# Designing a minibinder for a cytochrome c biogenesis protein

The starting design is an 81-residue minibinder that lays two helices and their connecting loop against a cytochrome c biogenesis protein from Pseudomonadota. Computation supplies every structure here, and every verdict on whether a substitution helps, harms or leaves binding alone; nothing is measured.

Target: MVLIDFWTWDCINCQHTLPHVRDWANKYQSQGLVVIGVHTPEYPWEKPLSSVKNAVNKWQLPYRVVADNNYKIWTAFGNQYWPAHYYFDAKGQLRYTAFGEGDYEKQEQVIQQLLKEARS

Starting design: QIFSSKSLLIRFFDIIFNSPDLKFISYGDDDDDDPGNDVSVFLDFLPAFYERMFRSGGLSEEEYEEYEAKLRELAERLRRQ

A model of the two together, with the target as the first chain:
């Protein structure tokens, strides 16, 4: 299963959410959770790749991050929020979304359910 | 909506495959294993992921063959660098 995490490093709501996504990646990656961070900048100072790399290192994110500086991925998803989480099952179907910070217990339950379905 | 033949996730990977200007970042990789193509970070899991989608009914046979061929092409390109 796949979690797509839209974020930008200078967003306070994203900063509150990153530890939860990091912990889920660490906890569930061996069970088949794939986390992909999509860094889509809100402000010009978020665009330099060095600044994104500094943030990935600061937060110790154990998953791959793509720099979406030209908004290709953001636009393709029709995304409107930072942070935004999109949860895909093993068939590639979108099963859950979370926009903004919070709702972490429910999101972890979604991860657990979709991992269970993938083992069936 | 009628995205049954191309899920949003498949569209995401299509963008990744077809956009060589996208850059990828990983924690703790100071040596920068950038073999000249940033999409190389997906070669570790994409073959198994597409196979799982196919077996689960998320891809048609034609879609699976198309993506498998694209992944082989990408792997060959990166090997030559």
């Amino acid at each position: 299963m796949v979690l797509i995490d839209f974020w930008t490093w200078d967003c306070i709501n994203c900063q509150h959410t990153l530890p939860h996504v990091r912990d889920w990646a660490n906890k569930y990656q061996s069970q088949g959770l794939v986390v992909i961070g999509v860094h889509t900048p809100e402000y010009p100072w978020e665009k330099p790749l060095s600044s994104v790399k500094n943030a990935v290192n600061k937060w110790q994110l154990p998953y791959r991050v793509v720099a979406d500086n030209n908004y290709k991925i953001w636009t393709a998803f029709g995304n409107q929020y930072w942070p935004a989480h999109y949860y895909f099952d093993a068939k590639g179907q979108l099963r859950y979304t979370a926009f903004g910070e919070g709702d972490y217990e429910k999101q972890e339950q979604v991860i657990q359910q979709l991992l269970k379905e993938a083992r069936s | 909506q009628i995205f049954s033949s191309k899920s949003l996730l498949i569209r995401f990977f299509d963008i990744i495959f077809n956009s060589p200007d996208l850059k990828f970042i990983s924690y703790g990789d100071d040596d920068d294993d950038d073999p000249g193509n940033d999409v190389s970070v997906f070669l570790d899991f994409l073959p198994a992921f597409y196979e799982r989608m196919f077996r689960s009914g998320g891809l048609s046979e034609e879609e699976y063959e198309e993506y498998e061929a694209k992944l082989r092409e990408l792997a060959e390109r990166l090997r030559r660098q």

On the binder's first helix, L8, L9, F12, F13 and I15 cover a hydrophobic target surface that includes V2, I4, I36, I73, F77 and F88. In the loop, binder K23 and I25 form backbone hydrogen bonds with target A67 and V65. The second helix runs past target V2, V34, R64 and A90.

Substitutions always refer to the binder. Each trial modifies the running best, initially the starting design, and is compared with it.

## Trial 1: D21->T + F42->Y + M53->Y

What follows from a loop threonine and two tyrosines in the second helix?

Prediction: The variant is less likely to bind, by the model. Binder Y53 leaves target K91 and hydrogen-bonds to the backbone of target M1 and G32. However, T21 gives up the salt bridge to target K72, and Y42 loses target I36. These losses may outweigh the new bonds.

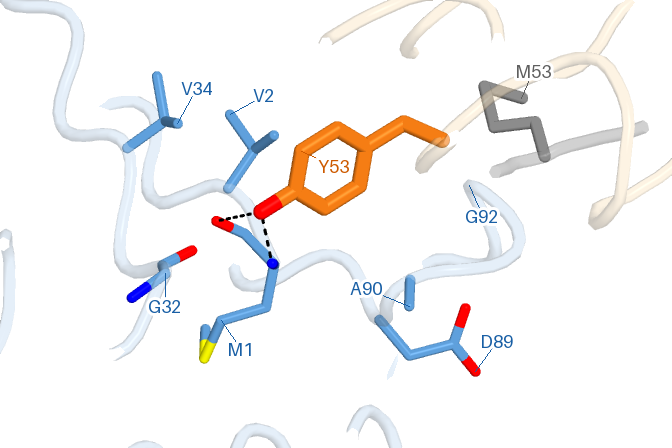
M53->Y near target M1, V2, G32, D89 and A90, with the old side chain gray, the new one orange and target residues blue. Each close-up shows one of several predicted models, with close polar atoms joined by dashes; the text goes by what most predictions agree on, which may be fewer bonds.

## Trial 2: L8->F + I15->V

How does the first helix fare with one side chain enlarged and another trimmed?

Prediction: Modelled binding becomes less likely. Binder F8 adds target L94, and V15 retains target K72 and I73. Nearby, binder L9 trades target V2 for G92, and binder F13 loses target I36, suggesting that the helix sits less snugly.

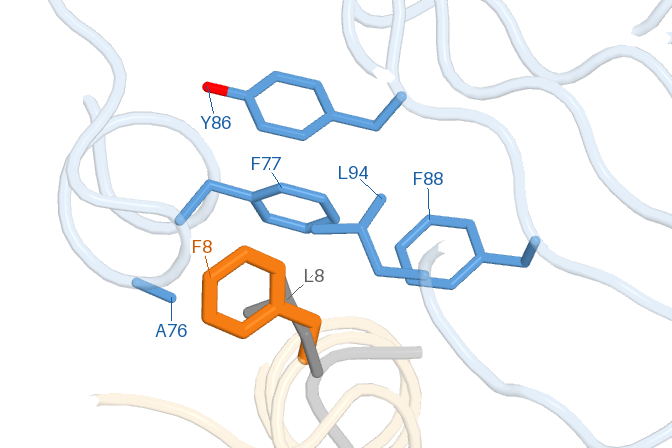
L8->F beside target F77, F88 and L94.

## Trial 3: L22->V + Y27->L

What do two smaller loop residues do?

Prediction: The model finds binding about as likely as before, and the running best stays. Binder V22 only grazes target V66, while L27 exchanges target V56, N57 and Q60 for R64. New packing of binder F12 against target V38, and binder I25 against target V65, may compensate.

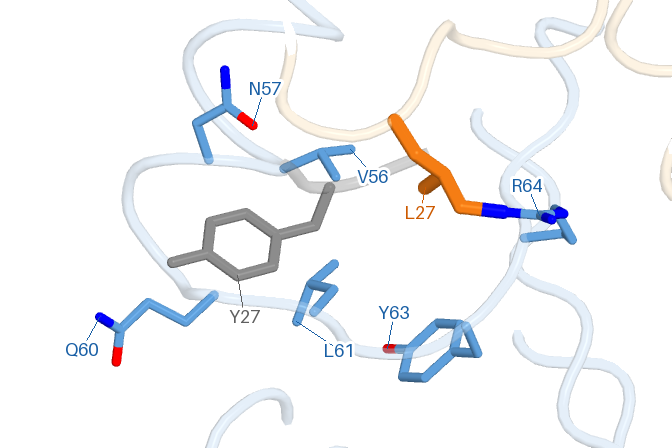
Y27->L among target V56, N57, Q60 and R64.

## Trial 4: R11->A + F12->Y + S26->T

What happens when these changes span the first helix and loop?

Prediction: This variant is far less likely to bind, by the model, and has no reliable placement. Alanine shortens a side chain that lay against target A76. Y12 brings a hydroxyl toward hydrophobic target I4, I36, I73 and F77, which could be costly. Binder S26 had little contact to lose.

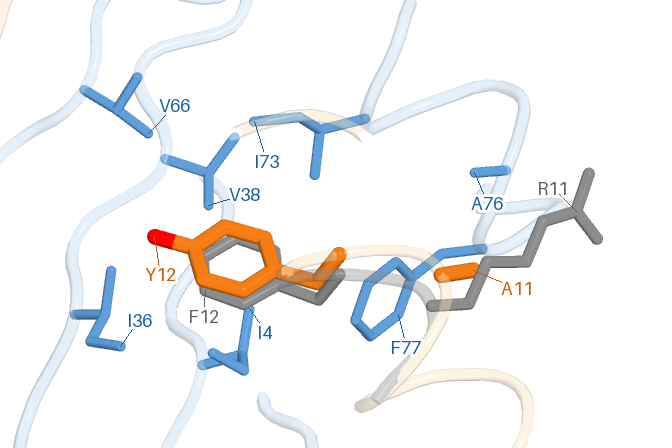
F12->Y and R11->A near target I4, I36, I73, A76 and F77.

## Trial 5: F12->L + I25->L + F49->Y

How do two leucines and a tyrosine compare?

Prediction: The computed chance of binding is essentially unchanged, so the running best remains. Binder L12 loses target I36, and L25 loses target V56 while keeping its backbone bond. Binder Y49 adds packing with target A90 and a hydrogen bond to the target D89 backbone, possibly offsetting those losses.

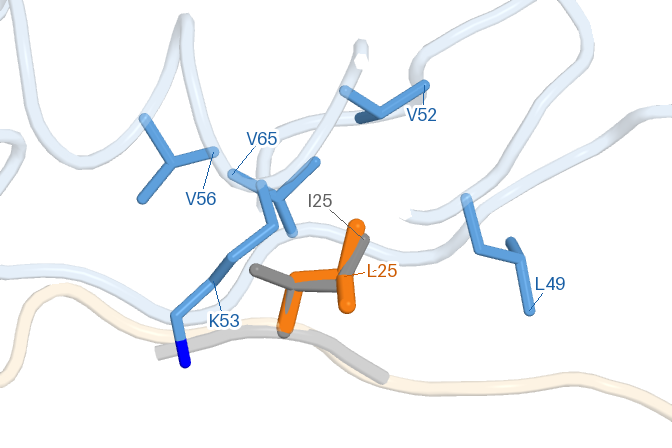
I25->L beside target V52, K53, V56 and V65.

## Trial 6: L9->M + F12->V

What comes of exchanging hydrophobic residues within the first helix?

Prediction: Binding is much less likely in the model, which cannot settle on a pose. Binder L9 rested against target V2 and F88, and methionine is a more flexible replacement. Valine may be too short to fill the space of binder F12, though neither substitution is isolated.

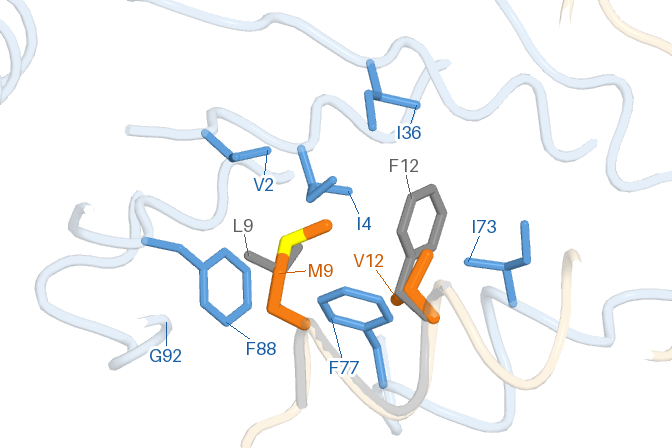
F12->V and L9->M near target V2, I4, I36, F77 and F88.

## Trial 7: F12->L + I15->W

What if leucine at 12 accompanies tryptophan at 15?

Prediction: The modelled likelihood of binding falls sharply, leaving no trustworthy pose. Since L12 was tolerated in trial 5, suspicion falls on tryptophan crowding target K72 and I73, where binder I15 fitted. However, L12 also lacks its earlier companion substitutions.

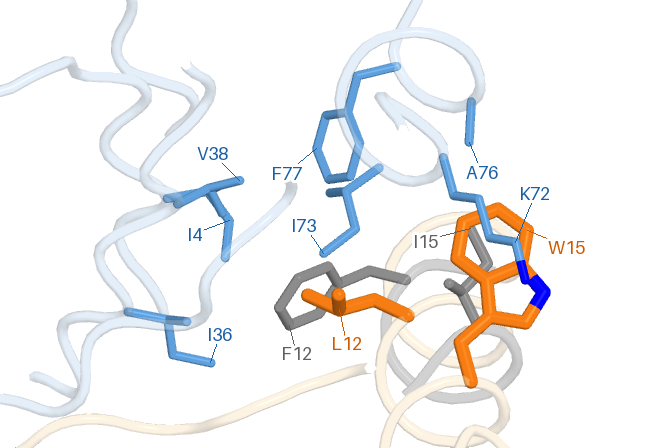
F12->L and I15->W near target I4, I36, K72, I73 and F77.

## Trial 8: R11->Q + F12->Y + D29->E

How does tyrosine at 12 do in this company?

Prediction: By the model, the design is less likely to bind. Binder Y12 loses target I4, Q11 only brushes target A76, and E29 has no stable partner. Binder F13 also leaves target I36, consistent with the hydroxyl disturbing hydrophobic packing.

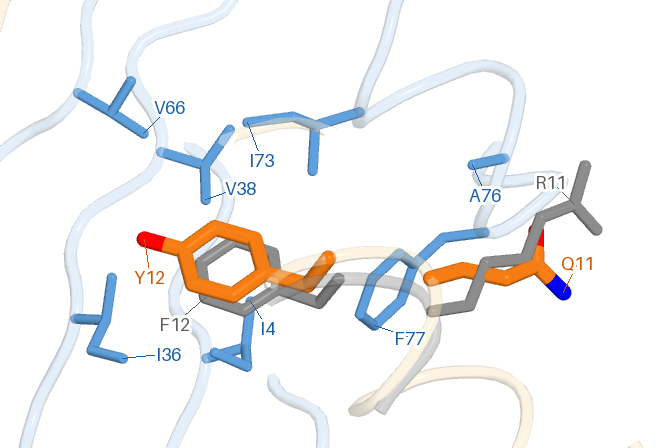
F12->Y and R11->Q beside target I4, I36, I73, A76 and F77.

## Trial 9: L9->I + F24->I

What does isoleucine do in both the first helix and the loop?

Prediction: The variant is more likely to bind, by the model, and becomes the running best. Binder I9 keeps target F88 and trades V2 for I4 and G92, while I24 moves from target V66 to R64. Binder F12 gains target V38, binder L22 gains target I73, and binder D33 forms a backbone hydrogen bond with target K53. Together, the substitutions appear to improve the fit.

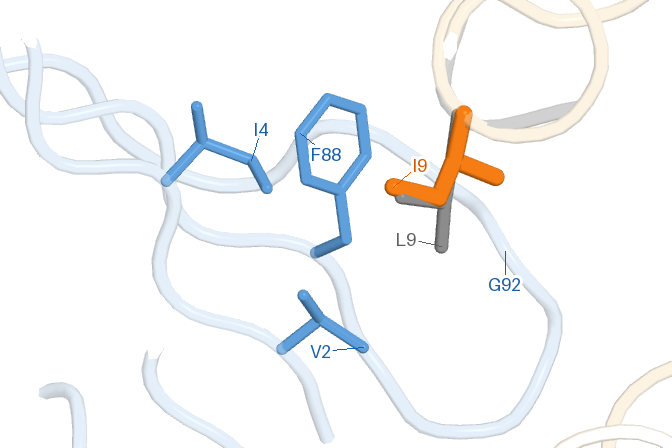
L9->I among target V2, I4, F88 and G92.

## Trial 10: I9->K + G28->S + V41->A

What follows from these changes across both helices and the loop?

Prediction: The model rates binding far less likely and offers no dependable pose. Lysine puts a charge where binder I9 met target I4 and F88, plausibly a heavy penalty. Serine may also restrict the backbone that bonded to target N57, and alanine shortens the reach toward target R64.

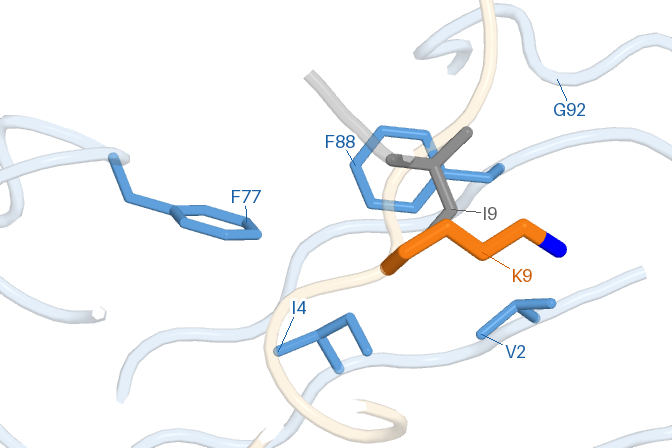
I9->K overlaid on the earlier design's pose, near target I4, F88 and G92.

## Trial 11: F12->R + F45->Y + R52->A

What results from arginine in the first helix and two changes in the second?

Prediction: Computed binding is much less likely, with the placement unresolved. Burying R12 among target I4, I36, V38, I73 and F77 is a probable cause. The effects of changing binder F45, against target V2 and V34, and binder R52, against target A90, cannot be separated from it.

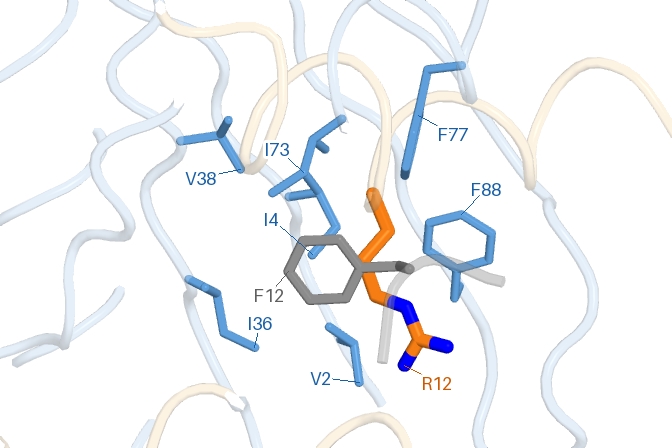
F12->R overlaid on the earlier design's pose, among target I4, I36, V38, I73 and F77.

## Trial 12: I25->Q + F49->E

How do polar replacements fare in the loop and second helix?

Prediction: The design is far less likely to bind, according to the model. Binder Q25 keeps its backbone bond but loses target V52 and V56. Binder E49 hardly reaches target V2 and leaves A90 and G92. Both sites seem to need nonpolar bulk.

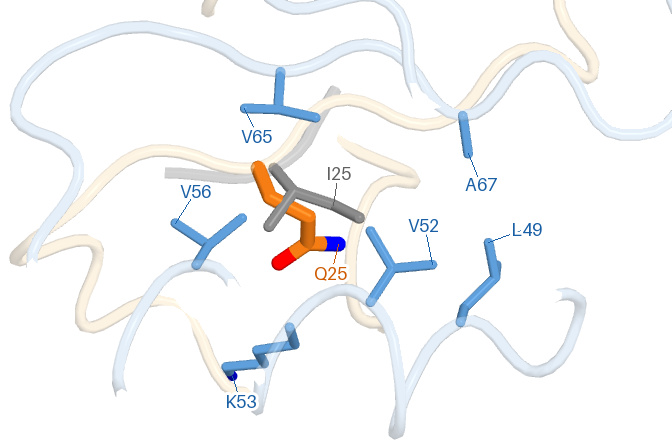
I25->Q beside target V52, K53, V56 and V65.

## Trial 13: F13->P + D29->H + S56->G

What do proline, histidine and glycine bring?

Prediction: Modelled prospects of binding drop steeply, and no convincing pose emerges. Proline and glycine can destabilize helices, and here they replace residues touching target I36 and K91, respectively. Binder D29 only skimmed target K53 and N57, so its contacts explain little.

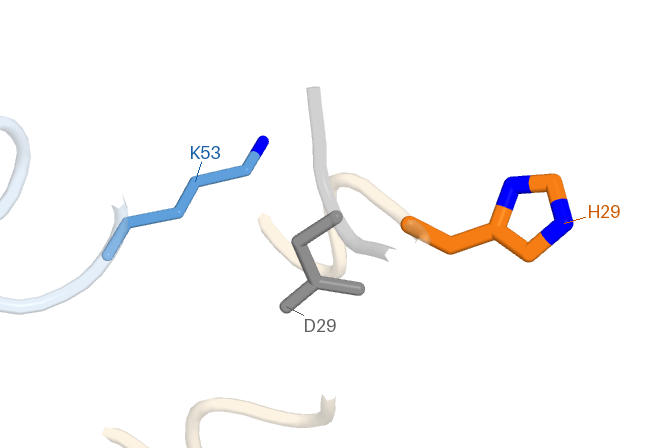
D29->H near target K53.

## Trial 14: L8->F + F12->R + F49->H

How does arginine at 12 fare alongside two ring replacements?

Prediction: Binding is far less likely by the model, with the pose uncertain. As in trial 11, a charge in the hydrophobic space of binder F12 is suspect. F8 also adds bulk beside target F77 and F88, and H49 adds polarity beside target V2.

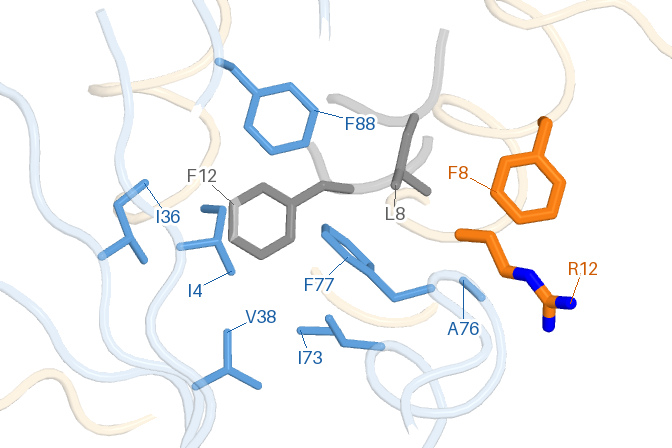
F12->R and L8->F overlaid on the earlier design's pose, near target I4, I36, F77 and F88.

## Trial 15: F13->Y + L22->Q

What is the effect of adding a hydroxyl and an amide?

Prediction: The model considers this variant less likely to bind. Binder Y13 has only a glancing contact with target I36. Binder Q22 hydrogen-bonds to target N70 but loses V66, while binder D21 loses its bonds to target N70 and K72. The new bond apparently fails to repay these costs.

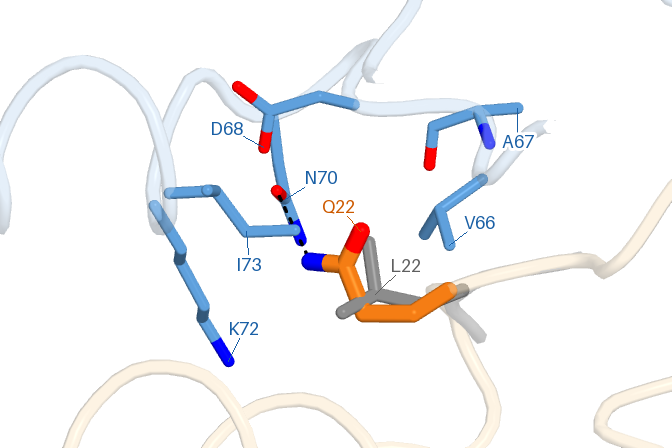
L22->Q among target V66, N70, K72 and I73.

## Trial 16: I16->L + F42->L + P47->R

What happens with a leucine in each of these helices and arginine replacing proline?

Prediction: Binding becomes more likely in the model, making this the running best. Binder L16 rests against target V66, which I16 only grazed, and L42 adds target V34 to I36. Binder D38 gains a salt bridge to target R64, although some loop hydrogen bonds disappear. R47 has no lasting target contact, but removing proline may steady the second helix.

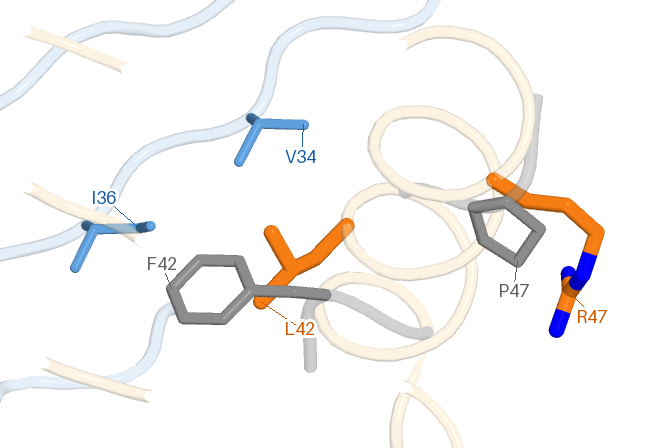
F42->L beside target V34 and I36, with the old binder overlaid on the new pose.

## Trial 17: S19->N + Y27->D + F45->Y

How do two loop changes combine with tyrosine at 45?

Prediction: This design is more likely to bind, by the model, and takes over as the running best. Binder N19 preserves a hydrogen bond to target K72 and adds packing there. Y45 loses target V34 but bonds to the target D89 backbone, giving its hydroxyl a partner. These gains may outweigh the packing with target N57 and Q60 that D27 surrenders.

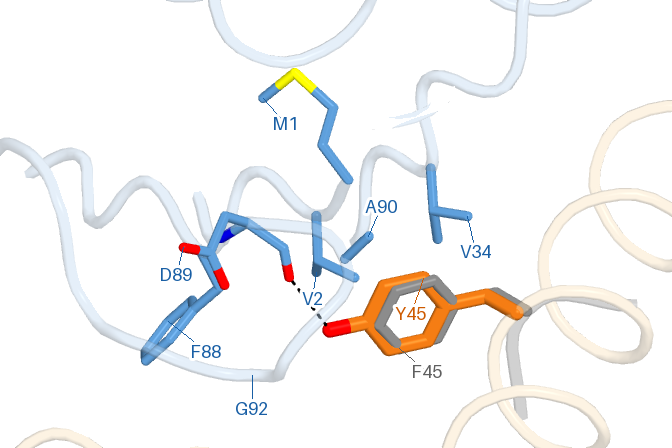
F45->Y among target M1, V2, D89 and A90.

## Trial 18: F12->I + S26->R

What comes of isoleucine in the first helix and arginine in the loop?

Prediction: The variant is much less likely to bind, by the model. Binder I12 retains target I73 and F77 but loses I4, I36 and V38. R26 loses the backbone bond to target K53 and brings positive charge near target R64. Poorer filling and repulsion probably both contribute.

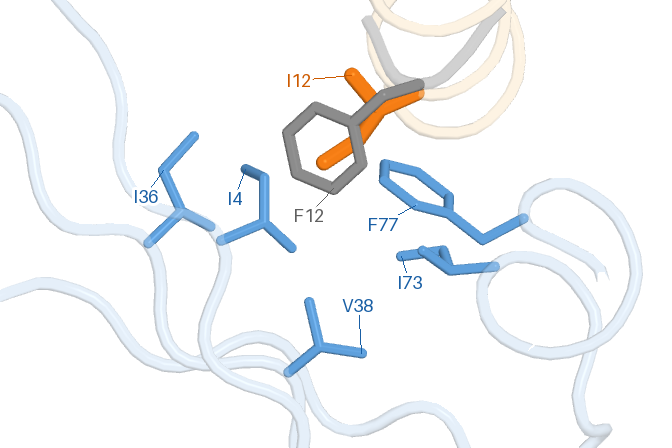
F12->I among target I4, I36, V38, I73 and F77.

## The final design

The overall best comes from trial 17 and carries L9->I + I16->L + S19->N + F24->I + Y27->D + F42->L + F45->Y + P47->R. It has a confidently modelled interface and is predicted to be far more likely to bind than the starting design.

Final design: QIFSSKSLIIRFFDILFNNPDLKIISDGDDDDDDPGNDVSVLLDYLRAFYERMFRSGGLSEEEYEEYEAKLRELAERLRRQ

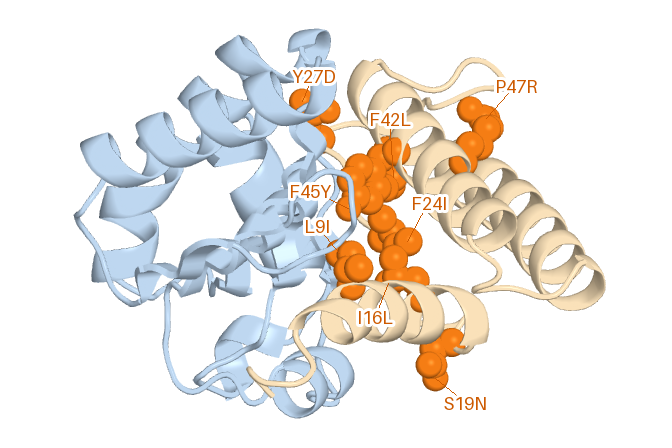
The final complex, with the target pale blue, the binder pale orange and side chains that differ from the start as orange spheres.

## What this target wants from a binder

The predictions favor a hydrophobic first helix, with binder F12 filling the space among target I4, I36, V38, I73 and F77, supported by binder L8, I9, F13, I15 and L16. Leucine at 12 holds level in one combination, but no replacement there appears in an improved design.

In the loop, they favor nonpolar binder residues at 22 and 25, backbone pairing with target A67 and V65, and polar partners for target K72. On the second helix, they favor binder L42 against target V34 and I36, an aromatic residue at 49, binder D38 opposite target R64, and binder Y45 bonding to the target D89 backbone.

Because substitutions come in groups, individual preferences remain inferences. The predictions argue against charges or unpartnered hydroxyls on the hydrophobic face, proline within the first helix, much greater bulk at binder position 15, and positive charge beside target R64.